Mutating a Nanobody Against a Viral Tail Protein

The target is a tail protein from a viral metagenome, or possibly one domain of it: MAEGSVTVTTAATLIVAANPGREELVIESDTAFLWGITSSLATTNGINLAANDMLIFSTDARSYKGPVYGIVGSSTAHVHYVEILRQ

The starting binder is a 120-residue nanobody, numbered sequentially like the target: EVQLVESGGGLVQAGGSLRLSCAASGFTLSKGLVTWYRQAPGKEREWVAAIDVDGNEIYADSVKGRFTISRDNSKNTVYLQMNSLKPEDTAVYYCNVDYFVSRTTYEDYWGQGTQVTVSS

Predicted structure:
Amino acid sequence: MAEGSVTVTTAATLIVAANPGREELVIESDTAFLWGITSSLATTNGINLAANDMLIFSTDARSYKGPVYGIVGSSTAHVHYVEILRQ
Amino acid sequence: EVQLVESGGGLVQAGGSLRLSCAASGFTLSKGLVTWYRQAPGKEREWVAAIDVDGNEIYADSVKGRFTISRDNSKNTVYLQMNSLKPEDTAVYYCNVDYFVSRTTYEDYWGQGTQVTVSS
């Protein structure tokens, strides 16, 4: 299990890198932010995660193993994650 | 229909080199995470190298410095260059692509595999 925090800014900010060993990923923040899966993330194309909601990549069948980026329109969001790794 | 086809496997002496190819149809490989896995007889399948949508390369510790993953978007193909091969690299090598089919749904696809045999 790995966990950490990333300060997400007005530029596309990597929250977690791709990891082929990933089994689960949970992401949350006390501040709303937009997320996406490429470095081309912008405020015009991101998916909203509301403050104190959880973004969960974990299913009975498989989890998403690629990167996750964040962005905000202004100021910053302190984004926390937990990553469960196989091996 | 997404199809992945691995090629380039074979028999090689220890210390030798092989280049594997993973060619895709029905999907643009640069839109997903492409991972090479391998499985030796009686062993669990393990990942060895990956390349993400932004071109970042990821290597398992057991192959760092010996294997290089690359992508040629004009041919919709990902390569695995394997140098300094050892008998323990003997396995069937599979490519896998992991991608979002919609904003909230992700899928993966596997090739059929290509055999690599490294003799001492």
């Amino acid at each position: 299990m790995a966990e950490g925090s990333v300060t997400v800014t007005t530029a596309a900010t990597l929250i977690v890198a791709a990891n082929p060993g990933r089994e689960e990923l949970v992401i949350e923040s006390d501040t709303a932010f937009l997320w996406g899966i490429t470095s081309s993330l912008a405020t015009t194309n991101g998916i909203n995660l509301a403050a104190n909601d959880m973004l969960i990549f974990s299913t009975d069948a498989r989890s998403y193993k690629g990167p996750v980026y964040g962005i905000v329109g202004s100021s910053t969001a302190h984004v926390h994650y937990v990553e469960i790794l196989r091996q | 229909e997404v199809q992945l086809v691995e090629s380039g496997g074979g028999l090689v002496q220890a210390g030798g080199s092989l280049r594997l190819s993973c060619a895709a149809s029905g999907f643009t490989l640069s839109k997903g995470l492409v991972t090479w896995y391998r499985q030796a007889p009686g062993k669990e399948r393990e990942w060895v190298a990956a390349i993400d949508v932004d071109g970042n390369e990821i290597y398992a510790d057991s192959v760092k410095g010996r294997f290089t993953i690359s992508r040629d978007n004009s041919k919709n193909t990902v390569y695995l260059q394997m140098n300094s091969l050892k008998p323990e690299d003997t396995a069937v090598y599979y490519c896998n692509v992991d991608y979002f089919v919609s904003r909230t749904t992700y899928e993966d696809y596997w090739g059929q595999g290509t055999q690599v045999t490294v003799s001492s």

The site consists mostly of target loops. The binder's CDR3 lies against target Ile37, Ile47, Phe57 and the stretch from Arg62 to Lys65, while CDR2 meets target Thr38, Ser39 and Tyr69. Binder Thr35, Trp47 and Ile58 gather around target Pro20. All structures and effects described here are computed, and none is confirmed by experiment. Each design mutates the baseline, the best binder so far.

The first design combines V53P and D98E. Val53, in CDR2, packs on target Thr38, while Asp98, in CDR3, forms a salt bridge with target Arg62 and a hydrogen bond to the Lys65 backbone. The binding prediction is a gain, and this becomes the baseline. Pro53 still meets Thr38. Glu98 gives up the salt bridge but keeps the hydrogen bond and packs on target Tyr64 and Lys65. Its extra reach may help, as may proline's rigidity.

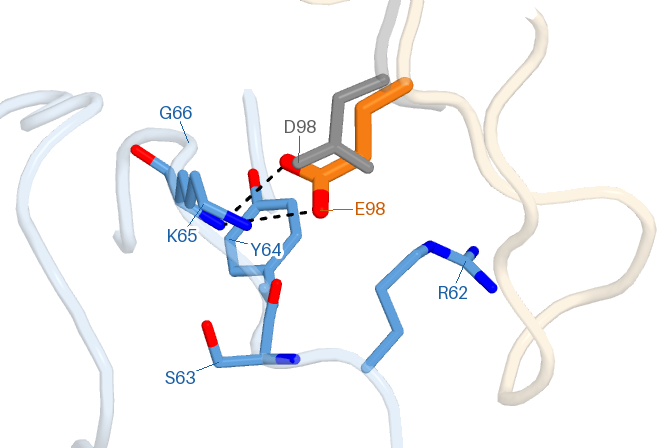
D98E beside target Arg62 to Gly66, with the old side chain gray, the new one orange and the target blue. The close-ups each come from a single predicted structure, whose polar contacts are dashed; the text goes by what most predictions agree on, which may be fewer bonds.

R103G and Y106F both alter CDR3. Arg103 touches target Ile47 and bonds to the Asn45 and Gly46 backbone; Tyr106 lies on target Phe57, Arg62, Ser63 and Tyr64, with hydrogen bonds to that loop. For predicted binding, the pair is beneficial, and both are carried forward. Phe106 keeps the packing without the bonds, and Gly103 makes little contact. Binder Phe100 and Thr104 now reach target Trp35, suggesting that CDR3 settles more closely onto the aromatic surface.

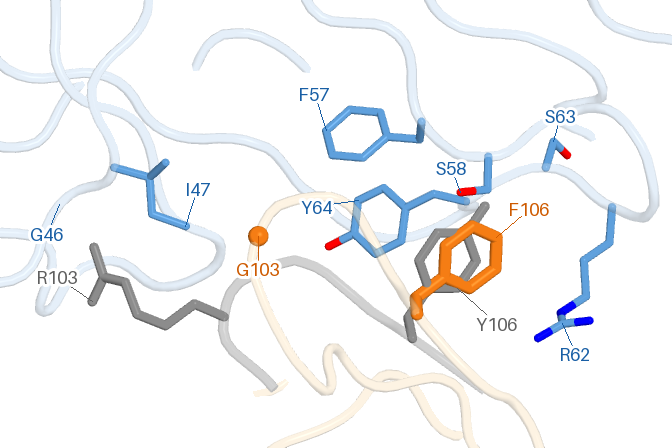
Y106F and R103G near target Ile47, Phe57 and Arg62 to Tyr64.

Next come A50V and T104S. Ala50 grazes target Pro20, and Thr104 rests on target Trp35 and Phe57. In the model, the pair seems inconsequential for binding, so the baseline stays. Val50 takes over packing on Pro20 as binder Thr35 loses it, and Ser104 retains only Trp35. Gains and losses may cancel.

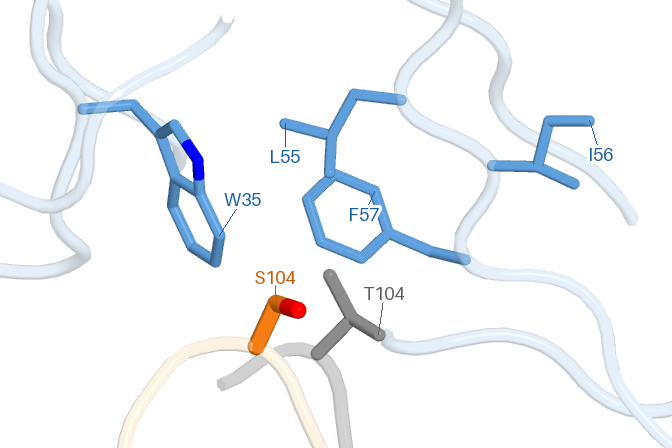
T104S beside target Trp35 and Phe57.

P53I and E98D replace the proline on target Thr38 and the glutamate that packs on target Tyr64 and Lys65 and bonds to the backbone of Lys65 and Gly66. Expected affinity is far lower than the baseline's. Ile53 adds contact with target Ile37, but Asp98 keeps only the Lys65 bond, and binder Phe100 loses target Phe57 and Tyr64. The shorter acid may anchor CDR3 less well.

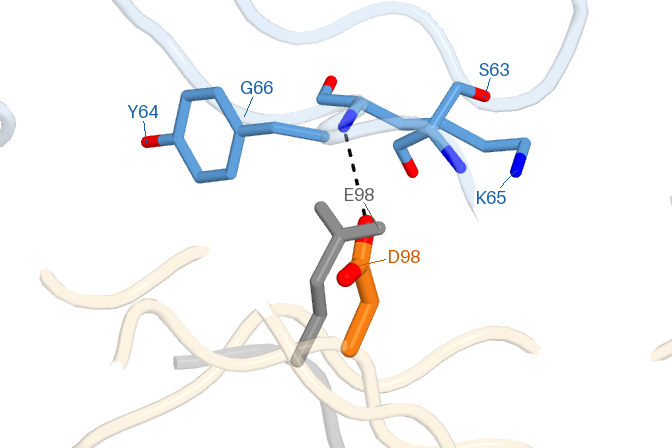
E98D beside target Ser63 to Gly66.

E98L and F100L change that same glutamate and the ring lying on target Trp35, Ile37, Phe57 and Tyr64. The computed verdict is strongly detrimental. No reliable binding arrangement emerges. A leucine side chain cannot accept the hydrogen bonds of Glu98, which is one possible cause.

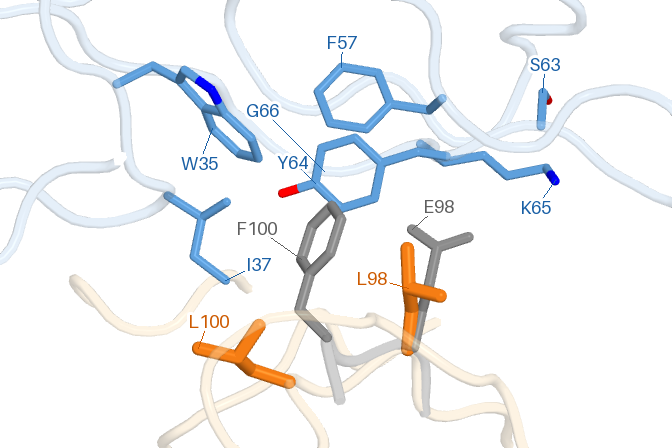
E98L and F100L, overlaid on the baseline pose, near target Trp35, Phe57 and Tyr64 to Gly66.

In I58R and D108Y, the outgoing Ile58 packs on target Ala18, and Asp108 forms a salt bridge with target Arg62. The modelled effect on binding is a loss. Arg58 bonds to the Ala18 backbone and Tyr108 packs on Arg62, but these apparently do not repay the lost nonpolar contact and charge pair.

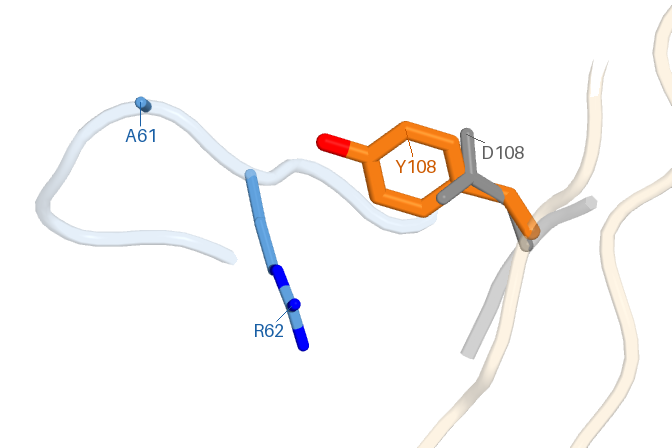
D108Y beside target Ala61 and Arg62.

T35I and D54F involve CDR1 and CDR2. Thr35 touches target Pro20, while Asp54 packs on target Thr38 and Ser39 and hydrogen bonds to Ser39, its backbone and Tyr69. For predicted binding, the pair is very harmful. The model cannot place the binder with confidence, plausibly because a phenyl ring satisfies none of those polar partners.

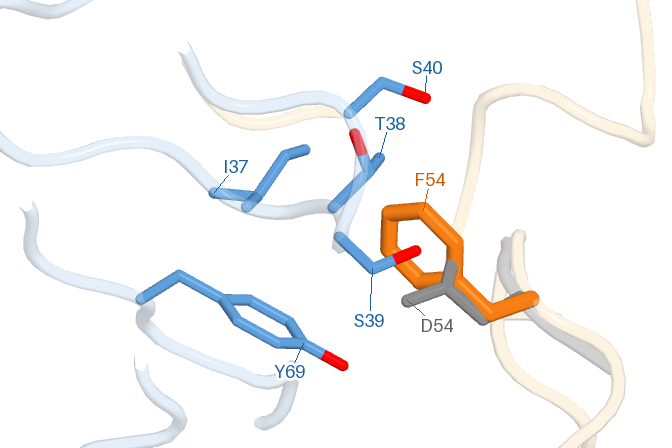
D54F, overlaid on the baseline pose, near target Thr38, Ser39 and Tyr69.

E98L is now paired with T104N, changing the glutamate on target Tyr64 to Gly66 and the threonine on target Trp35 and Phe57. This appears highly unfavorable to modelled binding. The binder docks differently, with Leu98 on target Trp35 and Arg62 and Asn104 hardly engaged. Both designs containing Leu98 lose the baseline pose, suggesting that the glutamate helps hold it.

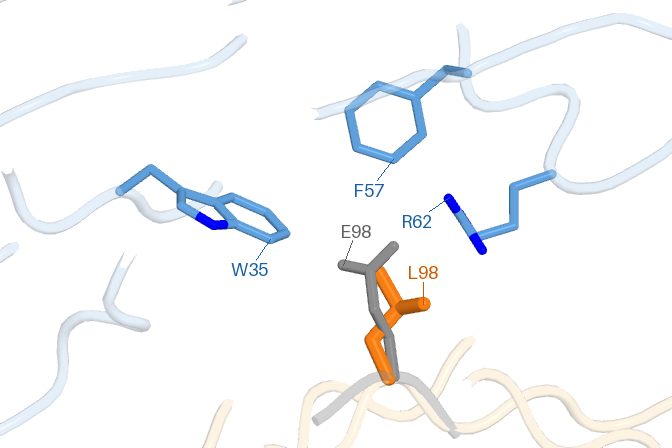
E98L near target Trp35, Phe57 and Arg62, with the baseline binder overlaid on the variant's pose.

L33R and F106W replace the CDR1 leucine on target Lys65 and Gly66 and the ring spanning target Phe57 and Arg62 to Tyr64. Predicted affinity is lower. Arg33 keeps its neighbors but brings positive charge near a lysine. Trp106 loses Phe57, perhaps being too large to sit properly, and binder Asp54 loses its bond to target Tyr69.

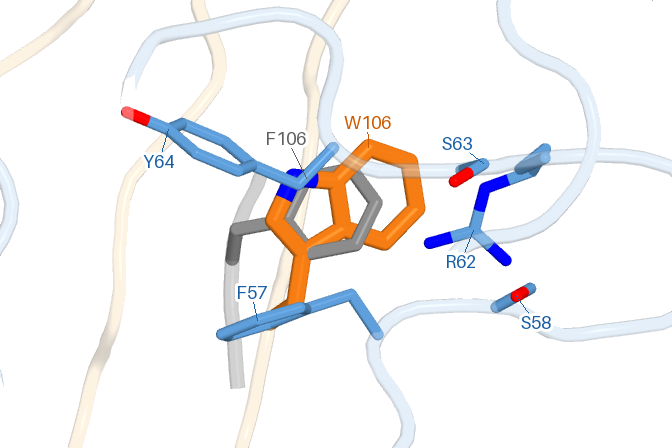
F106W beside target Phe57 and Arg62 to Tyr64.

D52S and F106I alter Asp52, which touches target Pro67, and the same ring at 106. The computed verdict is markedly detrimental. Ser52 still meets Pro67, but Ile106 reaches only target Phe57 and Tyr64, and the salt bridge from binder Asp108 to target Arg62 disappears. A branched side chain may support that loop less well than a flat ring.

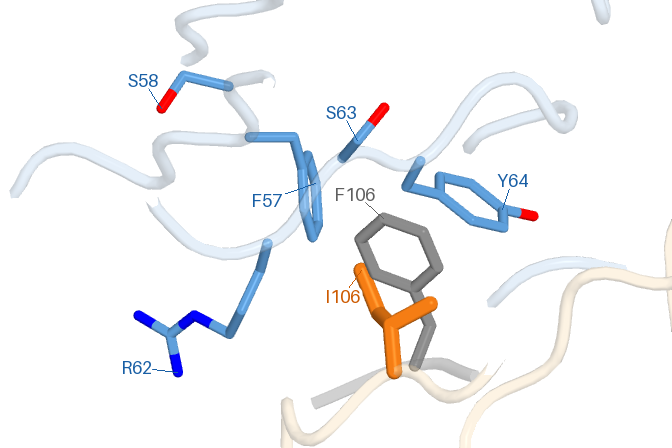
F106I beside target Phe57 and Arg62 to Tyr64.

T35L and D54N revisit the threonine on target Pro20 and the aspartate bonded to target Ser39 and Tyr69. The prediction for binding is a large loss, with no dependable pose. Asparagine preserves the size of aspartate but not its charge, so charge may matter here, although Leu35 could equally be crowding Pro20.

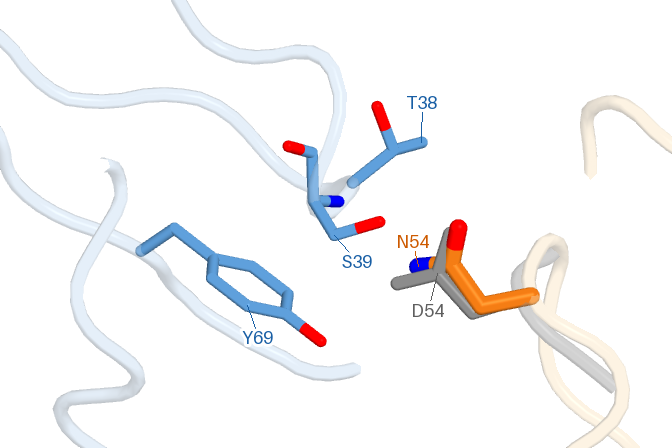
D54N, overlaid on the baseline pose, near target Thr38, Ser39 and Tyr69.

D54I and T104F replace that aspartate and the threonine on target Trp35 and Phe57. For expected binding, the combination is severely harmful. The binder's placement is again uncertain. Isoleucine offers no side-chain hydrogen bonds, and Phe104 may be too bulky.

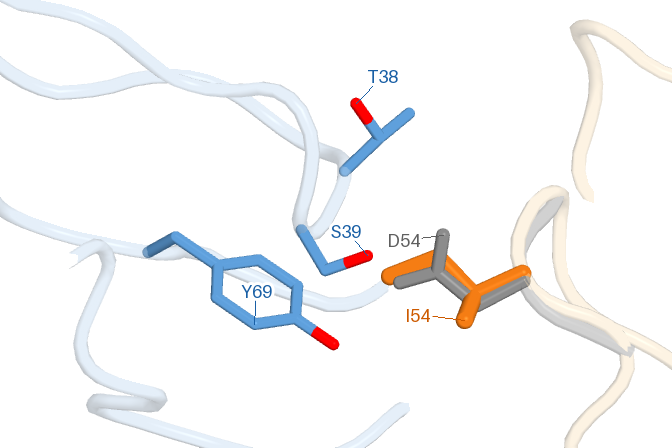
D54I, overlaid on the baseline pose, near target Thr38, Ser39 and Tyr69.

D54A and G103L change the aspartate once more, along with the glycine that brushes target Trp35 and Ile47. The pair seems very unfavorable to predicted binding. Ala54 loses every hydrogen bond and only skims target Tyr69. Leu103 packs on Ile47, but binder Glu98 and Thr104 lose contacts. The missing polar network probably outweighs the added packing.

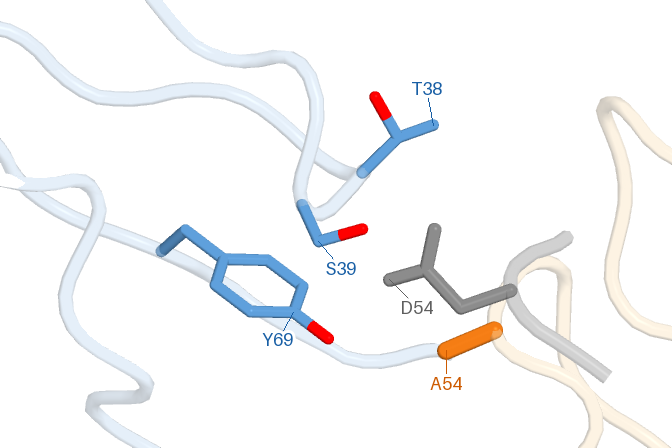
D54A beside target Thr38, Ser39 and Tyr69.

D54T and E98W replace both acids, one bonded to target Ser39 and Tyr69, the other to the Lys65 and Gly66 backbone. Modelled affinity is much lower, and no convincing complex forms. Two likely anchors are removed at once, so their shares cannot be separated.

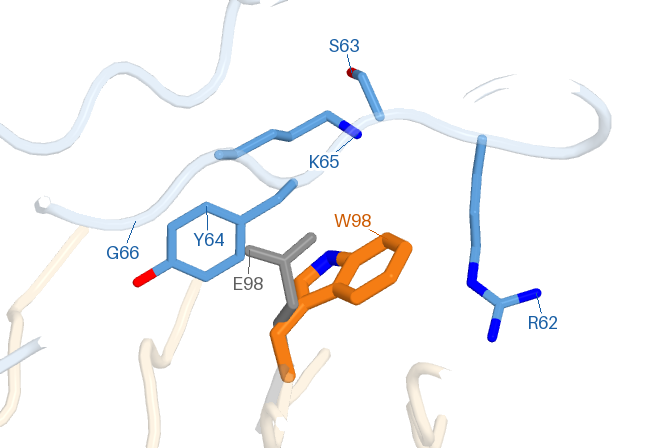
E98W, overlaid on the baseline pose, near target Arg62 to Gly66.

F100L and G103D alter the ring on target Trp35, Ile37, Phe57 and Tyr64 and the glycine near target Ile47. The computed verdict is beneficial, and this becomes the baseline. Leu100 keeps all four contacts, while Asp103 scarcely touches the target. Binder Leu33 gains target Ala18 and Pro53 gains target Pro67, perhaps through a small shift in seating. Since leucine is tolerated at 100, E98L is the likelier cause of the earlier loss with F100L.

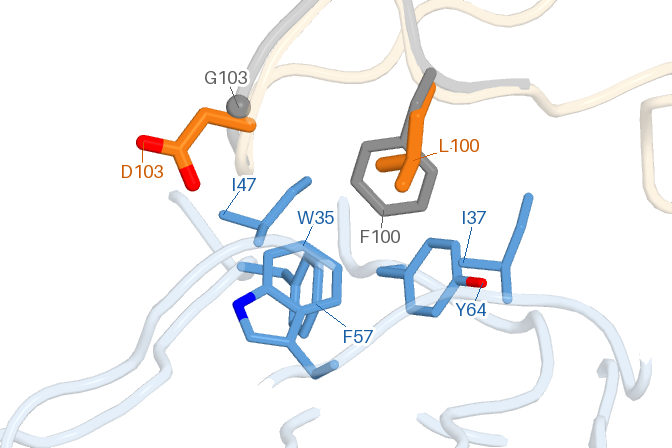
F100L and G103D near target Trp35, Ile37, Ile47, Phe57 and Tyr64.

D103R and T105V change an aspartate at the fringe of target Trp35 and Ile47 and a threonine with no steady contact. The binding prediction is a loss. Val105 stays clear of the target. Arg103 bonds to the target Asn48 backbone, but binder Thr104 loses target Trp35 and Ile58 loses target Ala18. The long side chain may displace the loop.

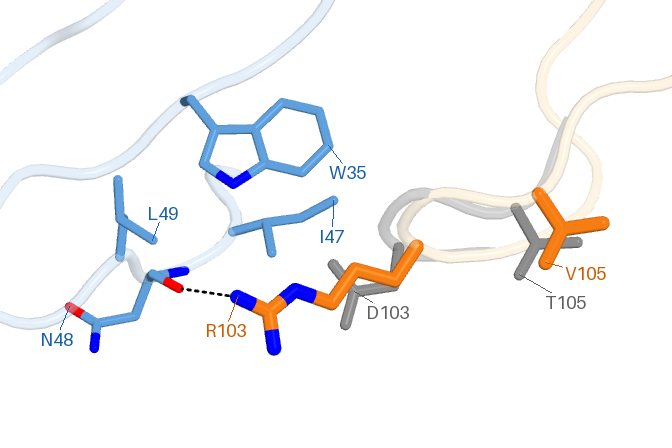
D103R and T105V near target Trp35, Ile47 and Asn48.

P53G and F106L replace the proline on target Thr38 and Pro67 and the ring on target Phe57 and Arg62 to Tyr64. For modelled binding, the pair is harmful. Gly53 makes almost no contact, Leu106 misses target Ser63, and binder Leu100 loses target Phe57. A looser CDR2 and reduced packing could both contribute.

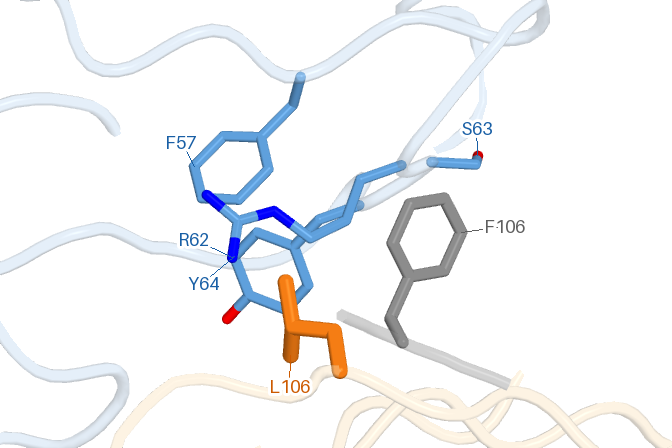
F106L beside target Phe57 and Arg62 to Tyr64.

E98W and F106I change two residues that together cover target Arg62 to Gly66. This seems strongly unfavorable to predicted binding, and no trustworthy pose is found. Each mutation has already appeared in a much poorer design, consistent with both original side chains securing this loop.

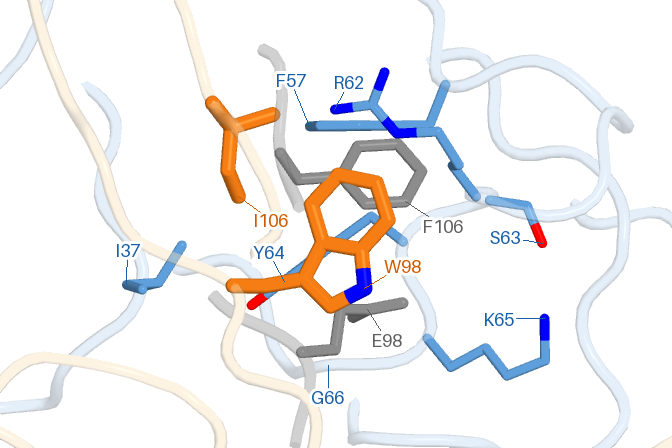
F106I and E98W near target Phe57 and Arg62 to Gly66.

The best design carries V53P, D98E, F100L, R103D (by way of glycine) and Y106F. It is predicted to bind far better than the start, with a confidently modelled interface: EVQLVESGGGLVQAGGSLRLSCAASGFTLSKGLVTWYRQAPGKEREWVAAIDPDGNEIYADSVKGRFTISRDNSKNTVYLQMNSLKPEDTAVYYCNVEYLVSDTTFEDYWGQGTQVTVSS

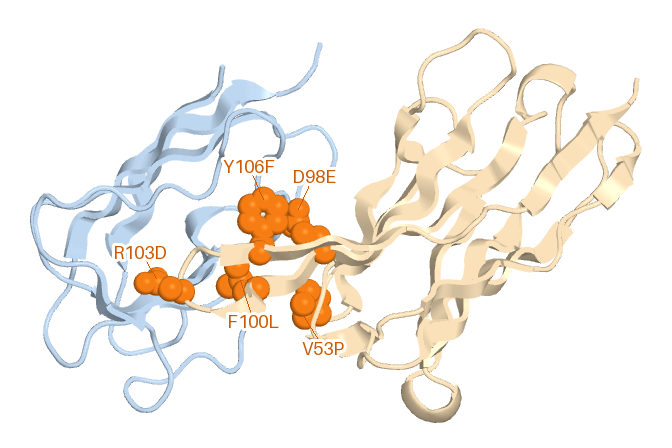
The final complex, with the target pale blue, the binder pale orange and the side chains that differ from the start as orange spheres.

Because mutations come in pairs, individual preferences remain inferences. The predictions favor two acidic anchors on the binder: Asp54 for target Ser39 and Tyr69, and Glu98 for the backbone of target Lys65 and Gly66. Every design that replaces either fares far worse. They also favor nonpolar packing on the target's Trp35, Ile37, Phe57 and Tyr64, supplied by leucine or phenylalanine at 100 and phenylalanine at 106, with a small threonine or serine at 104.

Around this core, the predictions favor keeping Pro53 on target Thr38 and Pro67, Asp108 paired with target Arg62, and Leu33, Thr35 and Ile58 by target Ala18 and Pro20. They argue against long side chains at 103, tryptophan or aliphatic residues at 106, and above all trading either anchor for hydrophobic bulk.